Substitutions in a minibinder against peptide deformylase

The target is bacterial peptide deformylase: MRRRRKVVAVLPIRTFPDEVLKKKAKEIENINGDVAKLAQDMLETMYQAPGIGLAAPQVGESIRLIVFDISHKEEKPDPHILINPVITAFEGEEVMEEGCLSVPGVYAKVRRPAKIEVKGFDIDGNEVVMQVDGLMARVIQHEVDHLDGYLFIDRLSRIRRDMIKKKLLKAKAK

The starting binder is: MRPYAEYLLALMRYYRRRGDKEGFKRALHALRAFLKEARRRGELPPNDPEYERYMSEARELWRELFGDDDLYYFYDF

In silico complex, binder last:
Amino acid sequence: MRRRRKVVAVLPIRTFPDEVLKKKAKEIENINGDVAKLAQDMLETMYQAPGIGLAAPQVGESIRLIVFDISHKEEKPDPHILINPVITAFEGEEVMEEGCLSVPGVYAKVRRPAKIEVKGFDIDGNEVVMQVDGLMARVIQHEVDHLDGYLFIDRLSRIRRDMIKKKLLKAKAK
Amino acid sequence: MRPYAEYLLALMRYYRRRGDKEGFKRALHALRAFLKEARRRGELPPNDPEYERYMSEARELWRELFGDDDLYYFYDF
Repeated sequence: MRRRRKVVAVLPIRTFPDEVLKKKAKEIENINGDVAKLAQDMLETMYQAPGIGLAAPQVGESIRLIVFDISHKEEKPDPHILINPVITAFEGEEVMEEGCLSVPGVYAKVRRPAKIEVKGFDIDGNEVVMQVDGLMARVIQHEVDHLDGYLFIDRLSRIRRDMIKKKLLKAKAK
Repeated sequence: MRPYAEYLLALMRYYRRRGDKEGFKRALHALRAFLKEARRRGELPPNDPEYERYMSEARELWRELFGDDDLYYFYDF
């Protein structure tokens, strides 16, 4: 049998403390139809959530694939798919409030570099270099953290992080 | 109709009237969390008119309170 095509799915989102979220994701060696399908499913999952970014570990796939779209405007979506992203430069600082589909009900201000340079590959295998700031830089850094097994709460003070993790674990145990 | 969602919208209206941006954000986060859970449980159909009404009103209240259209608070990273 040949592969099924064109069926866009909304995938289950993995939440803390799922082990897949703690792993360092593997590089994608072959940008193929399975990767392309996963990227499309991730975009749909992101839009339905709704979110402005999503990393493959959040849907149970421990590979270095992120998708994002900061347009959040109804008329002109601007989706991005970035494979094997590497942040190669950082500049400045900015504090923004973040929330994460994998850390439900938790929102906190996070300090991160204000500008970045990121390199990676698009779905056609072409090299992409982006120099970005603002919300775009923030989202990309958030998603790349997922590829390295970090949640945004890991960037908070130890006390706040531990309190949040305790609350989340207690909520799941019920 | 979802009584808890209606209650959270009422809180958002209250915080808008008082100019309480932090209270508004907390109520918005709670509303979003509630609706996402409802969807996960299959209690919120695709393109549900009530969901669209809740979010449309929340966006209007945001614009009125914050004076901008920076709606990234309506989305998770």

All structures and binding effects described here are computed predictions, and none has been measured.

Honestly, the D76K variant looks like a big step backward in predicted binding. In the binder's C-terminal loop, D76 makes main-chain hydrogen bonds with target P50 and I52 and rests against G99, C100 and L101. With lysine, the binder can no longer be placed reliably. A long, positive side chain presumably suits this spot poorly.

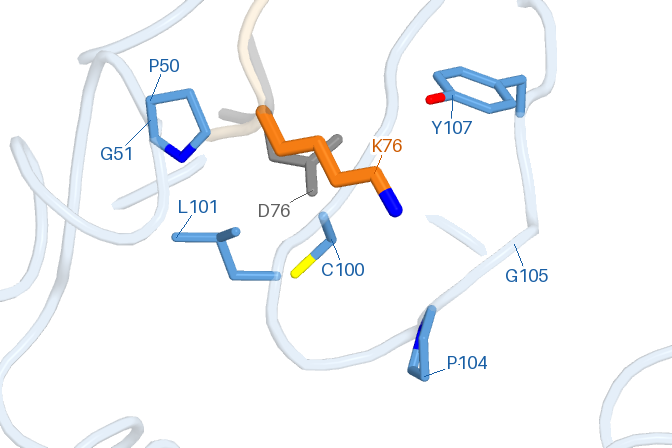
D76K near target P50, C100 and L101, with the old side chain gray, the new one orange and target residues blue. The close-ups each come from a single predicted structure, whose polar contacts are dashed; the description keeps to bonds found in a majority of the models.

For D76E+F77Q, the predicted consequence for complex formation is a loss. The binder's terminal F77 normally sits among target I52, E98, L135, R138, V139 and H142, and the variant has no dependable pose. Glutamate keeps the charge but adds length, while glutamine puts a polar group in largely nonpolar surroundings. Either could be responsible.

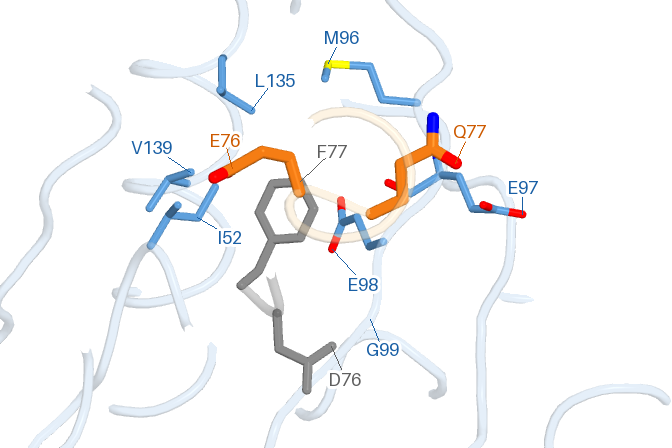
D76E+F77Q laid onto the parent's pose, with target I52, G99, L135 and V139.

What Y75H does to predicted binding is weaken it sharply. The binder's Y75 lies against target P50, G51, I52 and H72, and histidine leaves the docking uncertain. The smaller, more polar ring probably cannot cover that surface as tyrosine does.

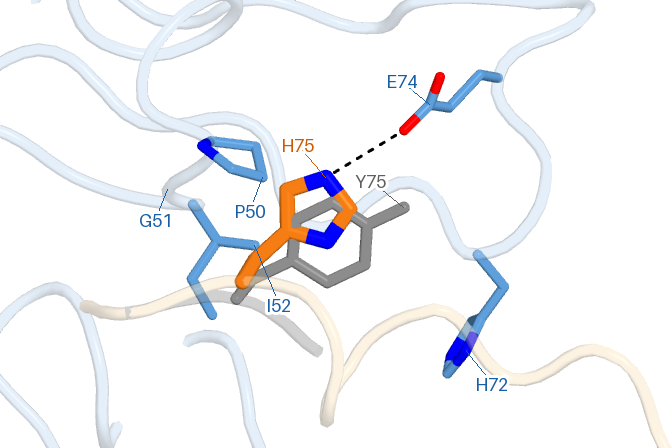
Y75H beside target P50, G51, I52 and H72.

R32Y+R39K looks like a step backward in the prediction. Both positions are on the binder's second helix, where R32 grazes target P50 and Y107, and R39 hydrogen-bonds to the main chain of target Q48. Lysine may not reproduce that bond, but without a trustworthy pose I cannot separate its effect from the tyrosine's.

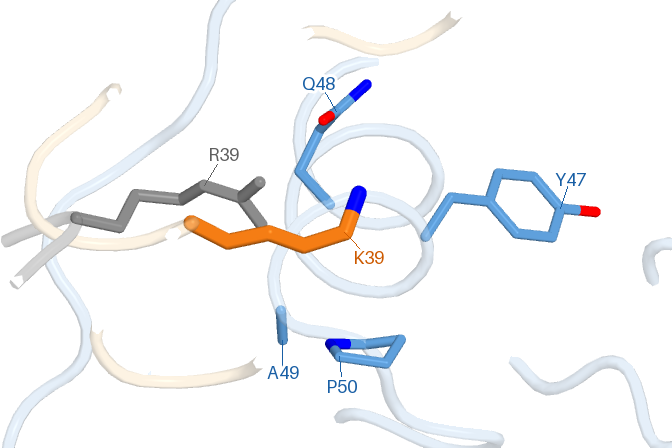
R39K, from R32Y+R39K, near target Q48 and A49.

With Y72D+D76V, the computed result is a heavy loss. The binder's Y72 lies on target M96 and L135, so aspartate brings a charge to a greasy patch, while valine puts a branched, nonpolar group in place of D76. No convincing complex emerges to show which matters more.

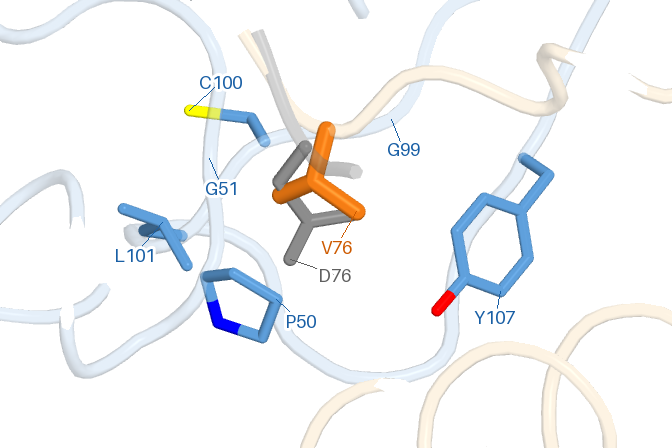
D76V, from Y72D+D76V, near target G99, C100 and L101.

K36E leaves predicted binding about where it is. On the second helix, binder K36 only brushes target A49, L101 and Y107, and glutamate just skims G105 and Y107. Elsewhere, binder R40 meets target P104 and binder L71 meets target H72, while binder H29 loses its hydrogen bond to target E97. Since reversing the charge matters so little, the lysine probably contributes little.

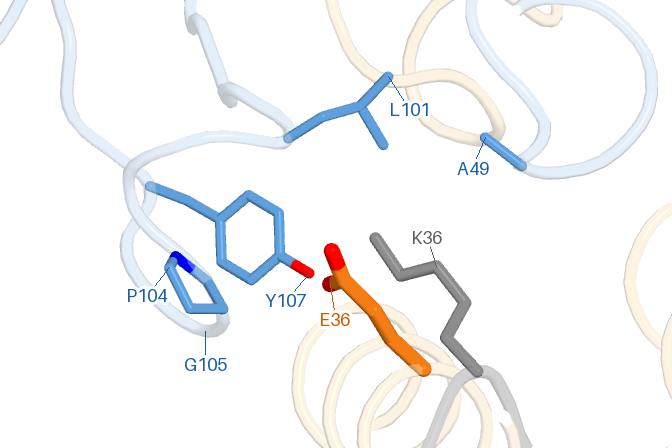
K36E with target A49, L101, G105 and Y107.

Y73Q+D76N looks like a major setback for modelled binding. It removes the binder ring that leans on target E97 and neutralizes D76, and the pose becomes unreliable. Asparagine is nearly the same shape as aspartate, so the charge may matter, though Y73Q clouds that inference.

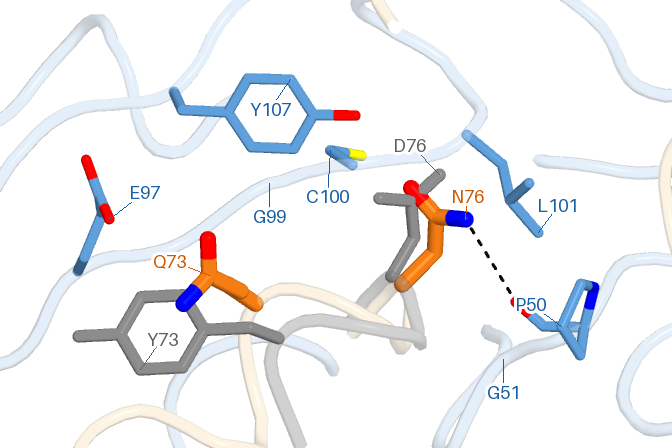
Y73Q+D76N with target E97, G99, C100 and L101.

For L71F+Y72Q, the prediction is no real difference. Binder position 71 makes only glancing contact with target H72, as either leucine or phenylalanine. Binder Q72 gives up the tyrosine's firm contact with target M96 and L135, which suggests that contact is dispensable, unless F71 compensates. The starting design remains the parent sequence.

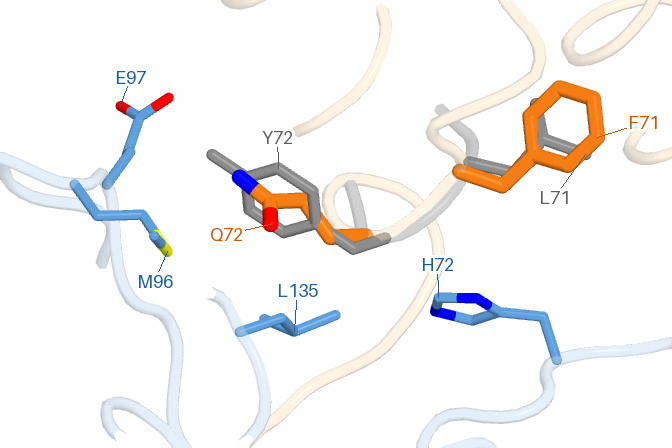
L71F+Y72Q near target H72, M96 and L135.

What Y75R+D76P does to expected binding is weaken it severely, leaving no credible pose. Arginine replaces the binder ring that covers target P50 and I52. Proline restricts the loop and lacks the amide hydrogen that a main chain normally donates. Both are plausible culprits.

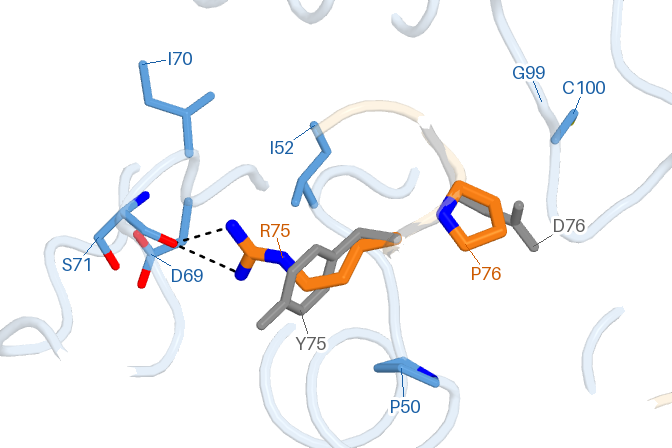
Y75R+D76P near target P50, I52, G99 and C100.

Honestly, K36Y looks like a big improvement in predicted binding. Where the binder's lysine only brushed the surface, tyrosine settles against target A49, L101 and P104 and hydrogen-bonds to the L101 main chain. A broad ring with a hydroxyl tip seems to suit this nonpolar patch and its accessible backbone better than either charged residue does. K36Y is carried forward as the parent sequence.

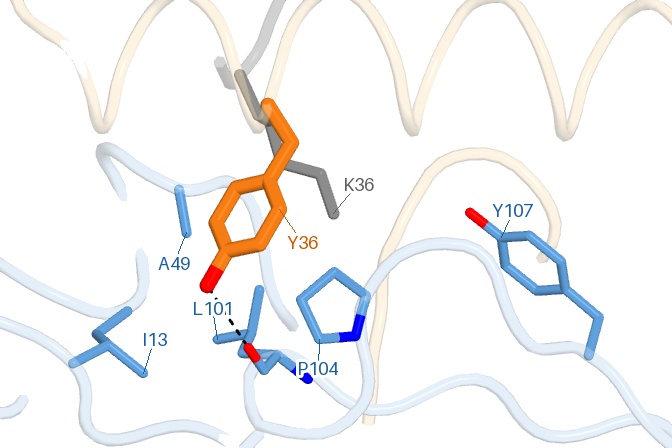
K36Y with target A49, L101 and P104.

For A33S+F77M, the modelled effect on complex formation is negligible. Binder S33, like the alanine, sits at the fringe of target G105 and Y107. Binder M77 loses contact with target L135 and the main-chain bond this parent makes to G53, but keeps I52, E98, R138, V139, H142 and the bond to G99. A flexible hydrophobic side chain apparently fills the pocket adequately.

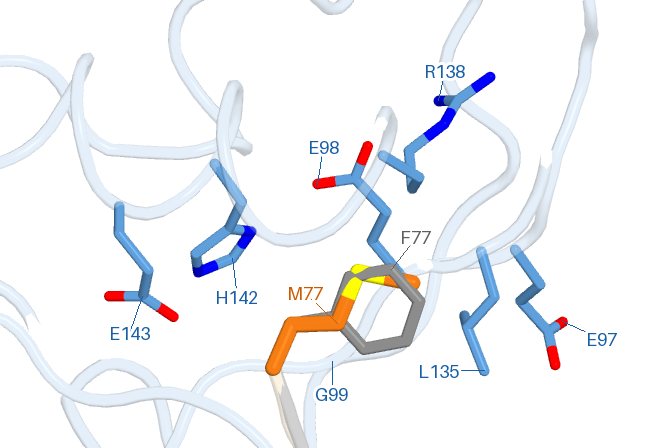
F77M, from A33S+F77M, among target E98, L135, R138 and H142.

F77L likewise leaves predicted binding essentially as it is. The binder's leucine falls short of target L135 and V139, but still meets I52, E98, R138 and H142 and keeps the main-chain bonds to G53 and G99. I take this to mean that the pocket accepts hydrophobic bulk without requiring an aromatic ring.

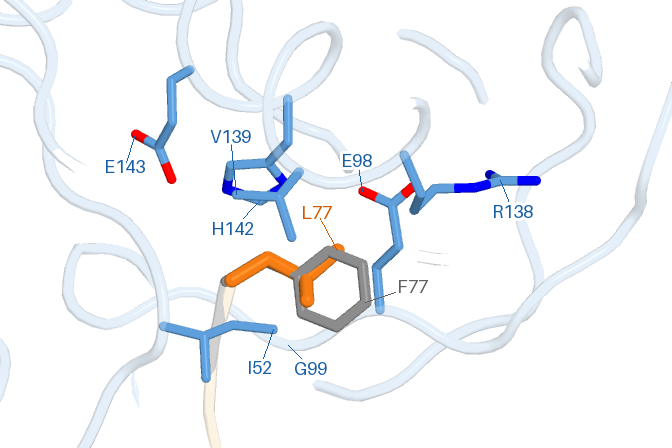
F77L among target I52, R138, V139 and H142.

D76S looks like a long step backward in the model. The binder's serine keeps the main-chain bond to target I52 and the contact with L101, but loses P50, G99 and C100. Binder H29 and R39 also lose their hydrogen bonds to target E97 and A49, respectively, although binder K25 gains a salt bridge to E97. The aspartate side chain probably helps seat the loop, with effects reaching the helix.

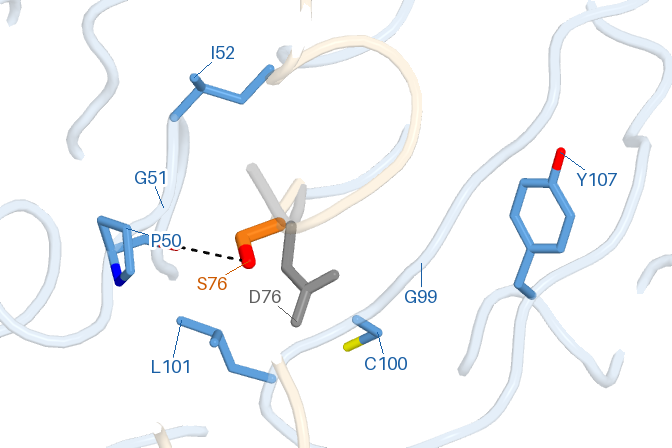
D76S with target P50, I52, G99, C100 and L101.

For H29R+D76N, the predicted consequence is a large loss. Binder R29 turns the hydrogen bond with target E97 into a salt bridge and stays against Y107, which binder R32 now also meets. Binder N76 keeps the aspartate's packing and bonds to the target C100 main chain, but loses the bond to P50. Binder R39 loses its bond to target A49, and binder Y72 leaves target M96. Neither substitution is isolated, but every variant lacking D76 has fared worse, so I suspect the asparagine.

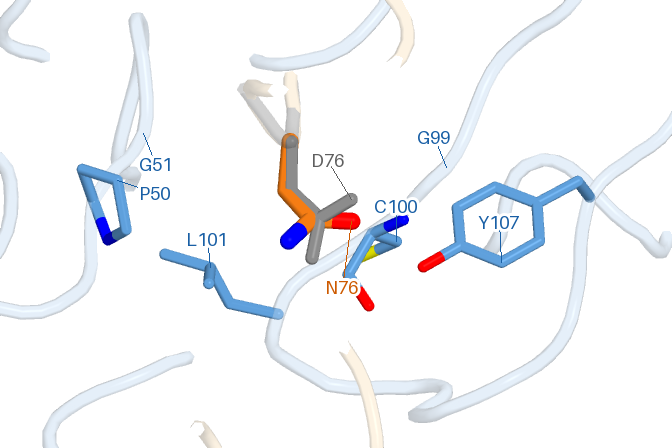
D76N, from H29R+D76N, near target P50, G99, C100 and L101.

What A33V does to computed binding is weaken it greatly. The binder's valine presses on target G105, which alanine only grazed. Meanwhile binder H29 loses its bond to target E97, Y36 its packing against target L101, and R39 its bond to target A49. Since serine was tolerated here, the likely problem is branched bulk wedging the helix away.

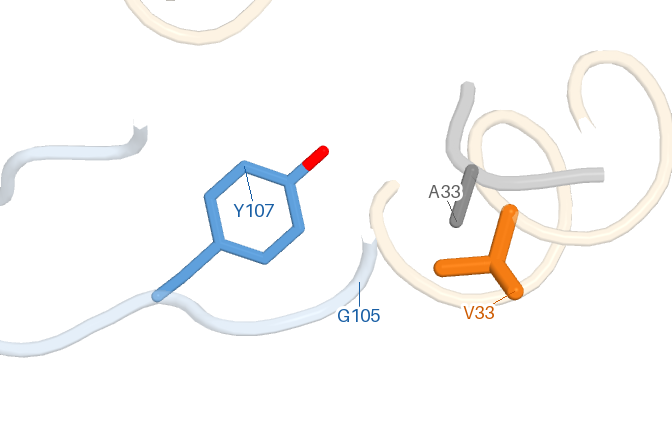
A33V beside target G105 and Y107.

R40K looks like a step backward for predicted binding. The binder's arginine lightly touches target I13 and T15, whereas lysine finds no lasting partner. Binder Y36 also loses its packing and hydrogen bond with target L101, although binder L71 gains contact with target H72. Arginine's reach may help hold the helix in position, but its own slight contacts hardly explain the effect.

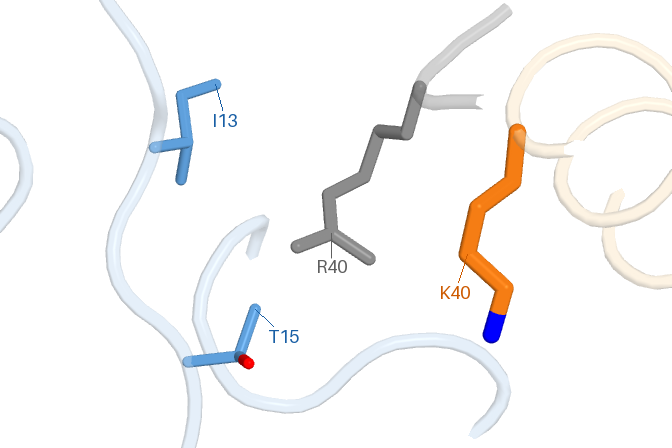
R40K near target I13 and T15.

For R39W+Y73H, the predicted consequence is a gain. Binder R39 bonded to the main chain of target Q48 and A49, whereas tryptophan spreads across V10, I13, Q48 and A49 and still hydrogen-bonds to Q48. Binder H73 keeps only a faint contact with target E97. The indole's added nonpolar coverage is the likelier source of the gain, though neither substitution is tested alone. Both are carried forward.

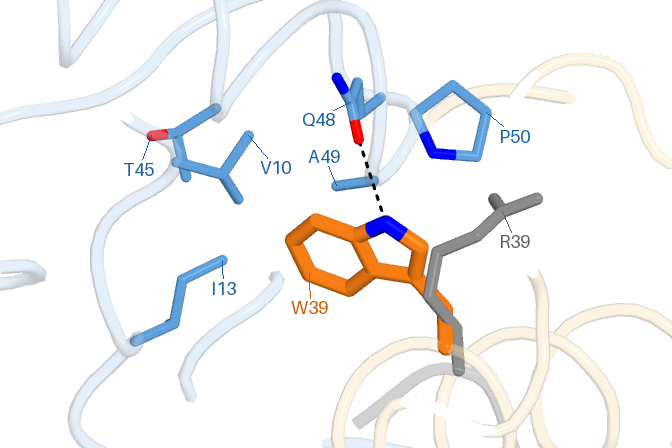
R39W, from R39W+Y73H, with target V10, I13, Q48 and A49.

The best design overall is therefore K36Y+R39W+Y73H, which has a confidently modelled interface and is predicted to bind far better than the starting binder.

Its sequence is: MRPYAEYLLALMRYYRRRGDKEGFKRALHALRAFLYEAWRRGELPPNDPEYERYMSEARELWRELFGDDDLYHFYDF

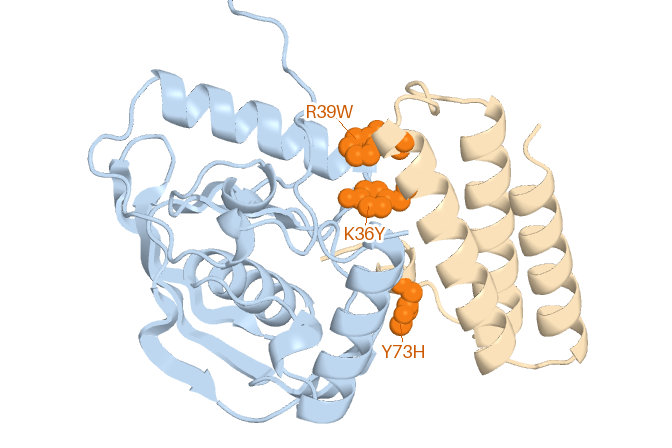
The final complex, with the target pale blue, the binder pale orange and the side chains that differ from the start as orange spheres.

The predictions favor a binder that grips this target with both its C-terminal loop and its second helix. In the loop, they favor keeping Y75 over target P50, G51, I52 and H72, and keeping D76 against target G99, C100 and L101, with its main chain bonded to P50 and I52. No variant that replaces either residue holds up. Binder position 77 seems to need a hydrophobic side chain for the pocket around target I52, R138 and H142, and phenylalanine, leucine and methionine all serve. Binder positions 71 to 73 appear more forgiving, on the evidence of paired substitutions.

On the helix, the predictions favor aromatic side chains that can also hydrogen-bond: Y36 against target I13, A49, L101 and P104 and, less certainly, W39 against target V10, I13, Q48 and A49. Binder R40, which reaches the target I13 main chain in the final model, is preferred to lysine, and binder H29 stays paired with target E97 and Y107. Position 33 should stay small, as alanine or serine. The changes to avoid are added bulk there, histidine at 75, and any of the tested replacements for D76, however conservative they look.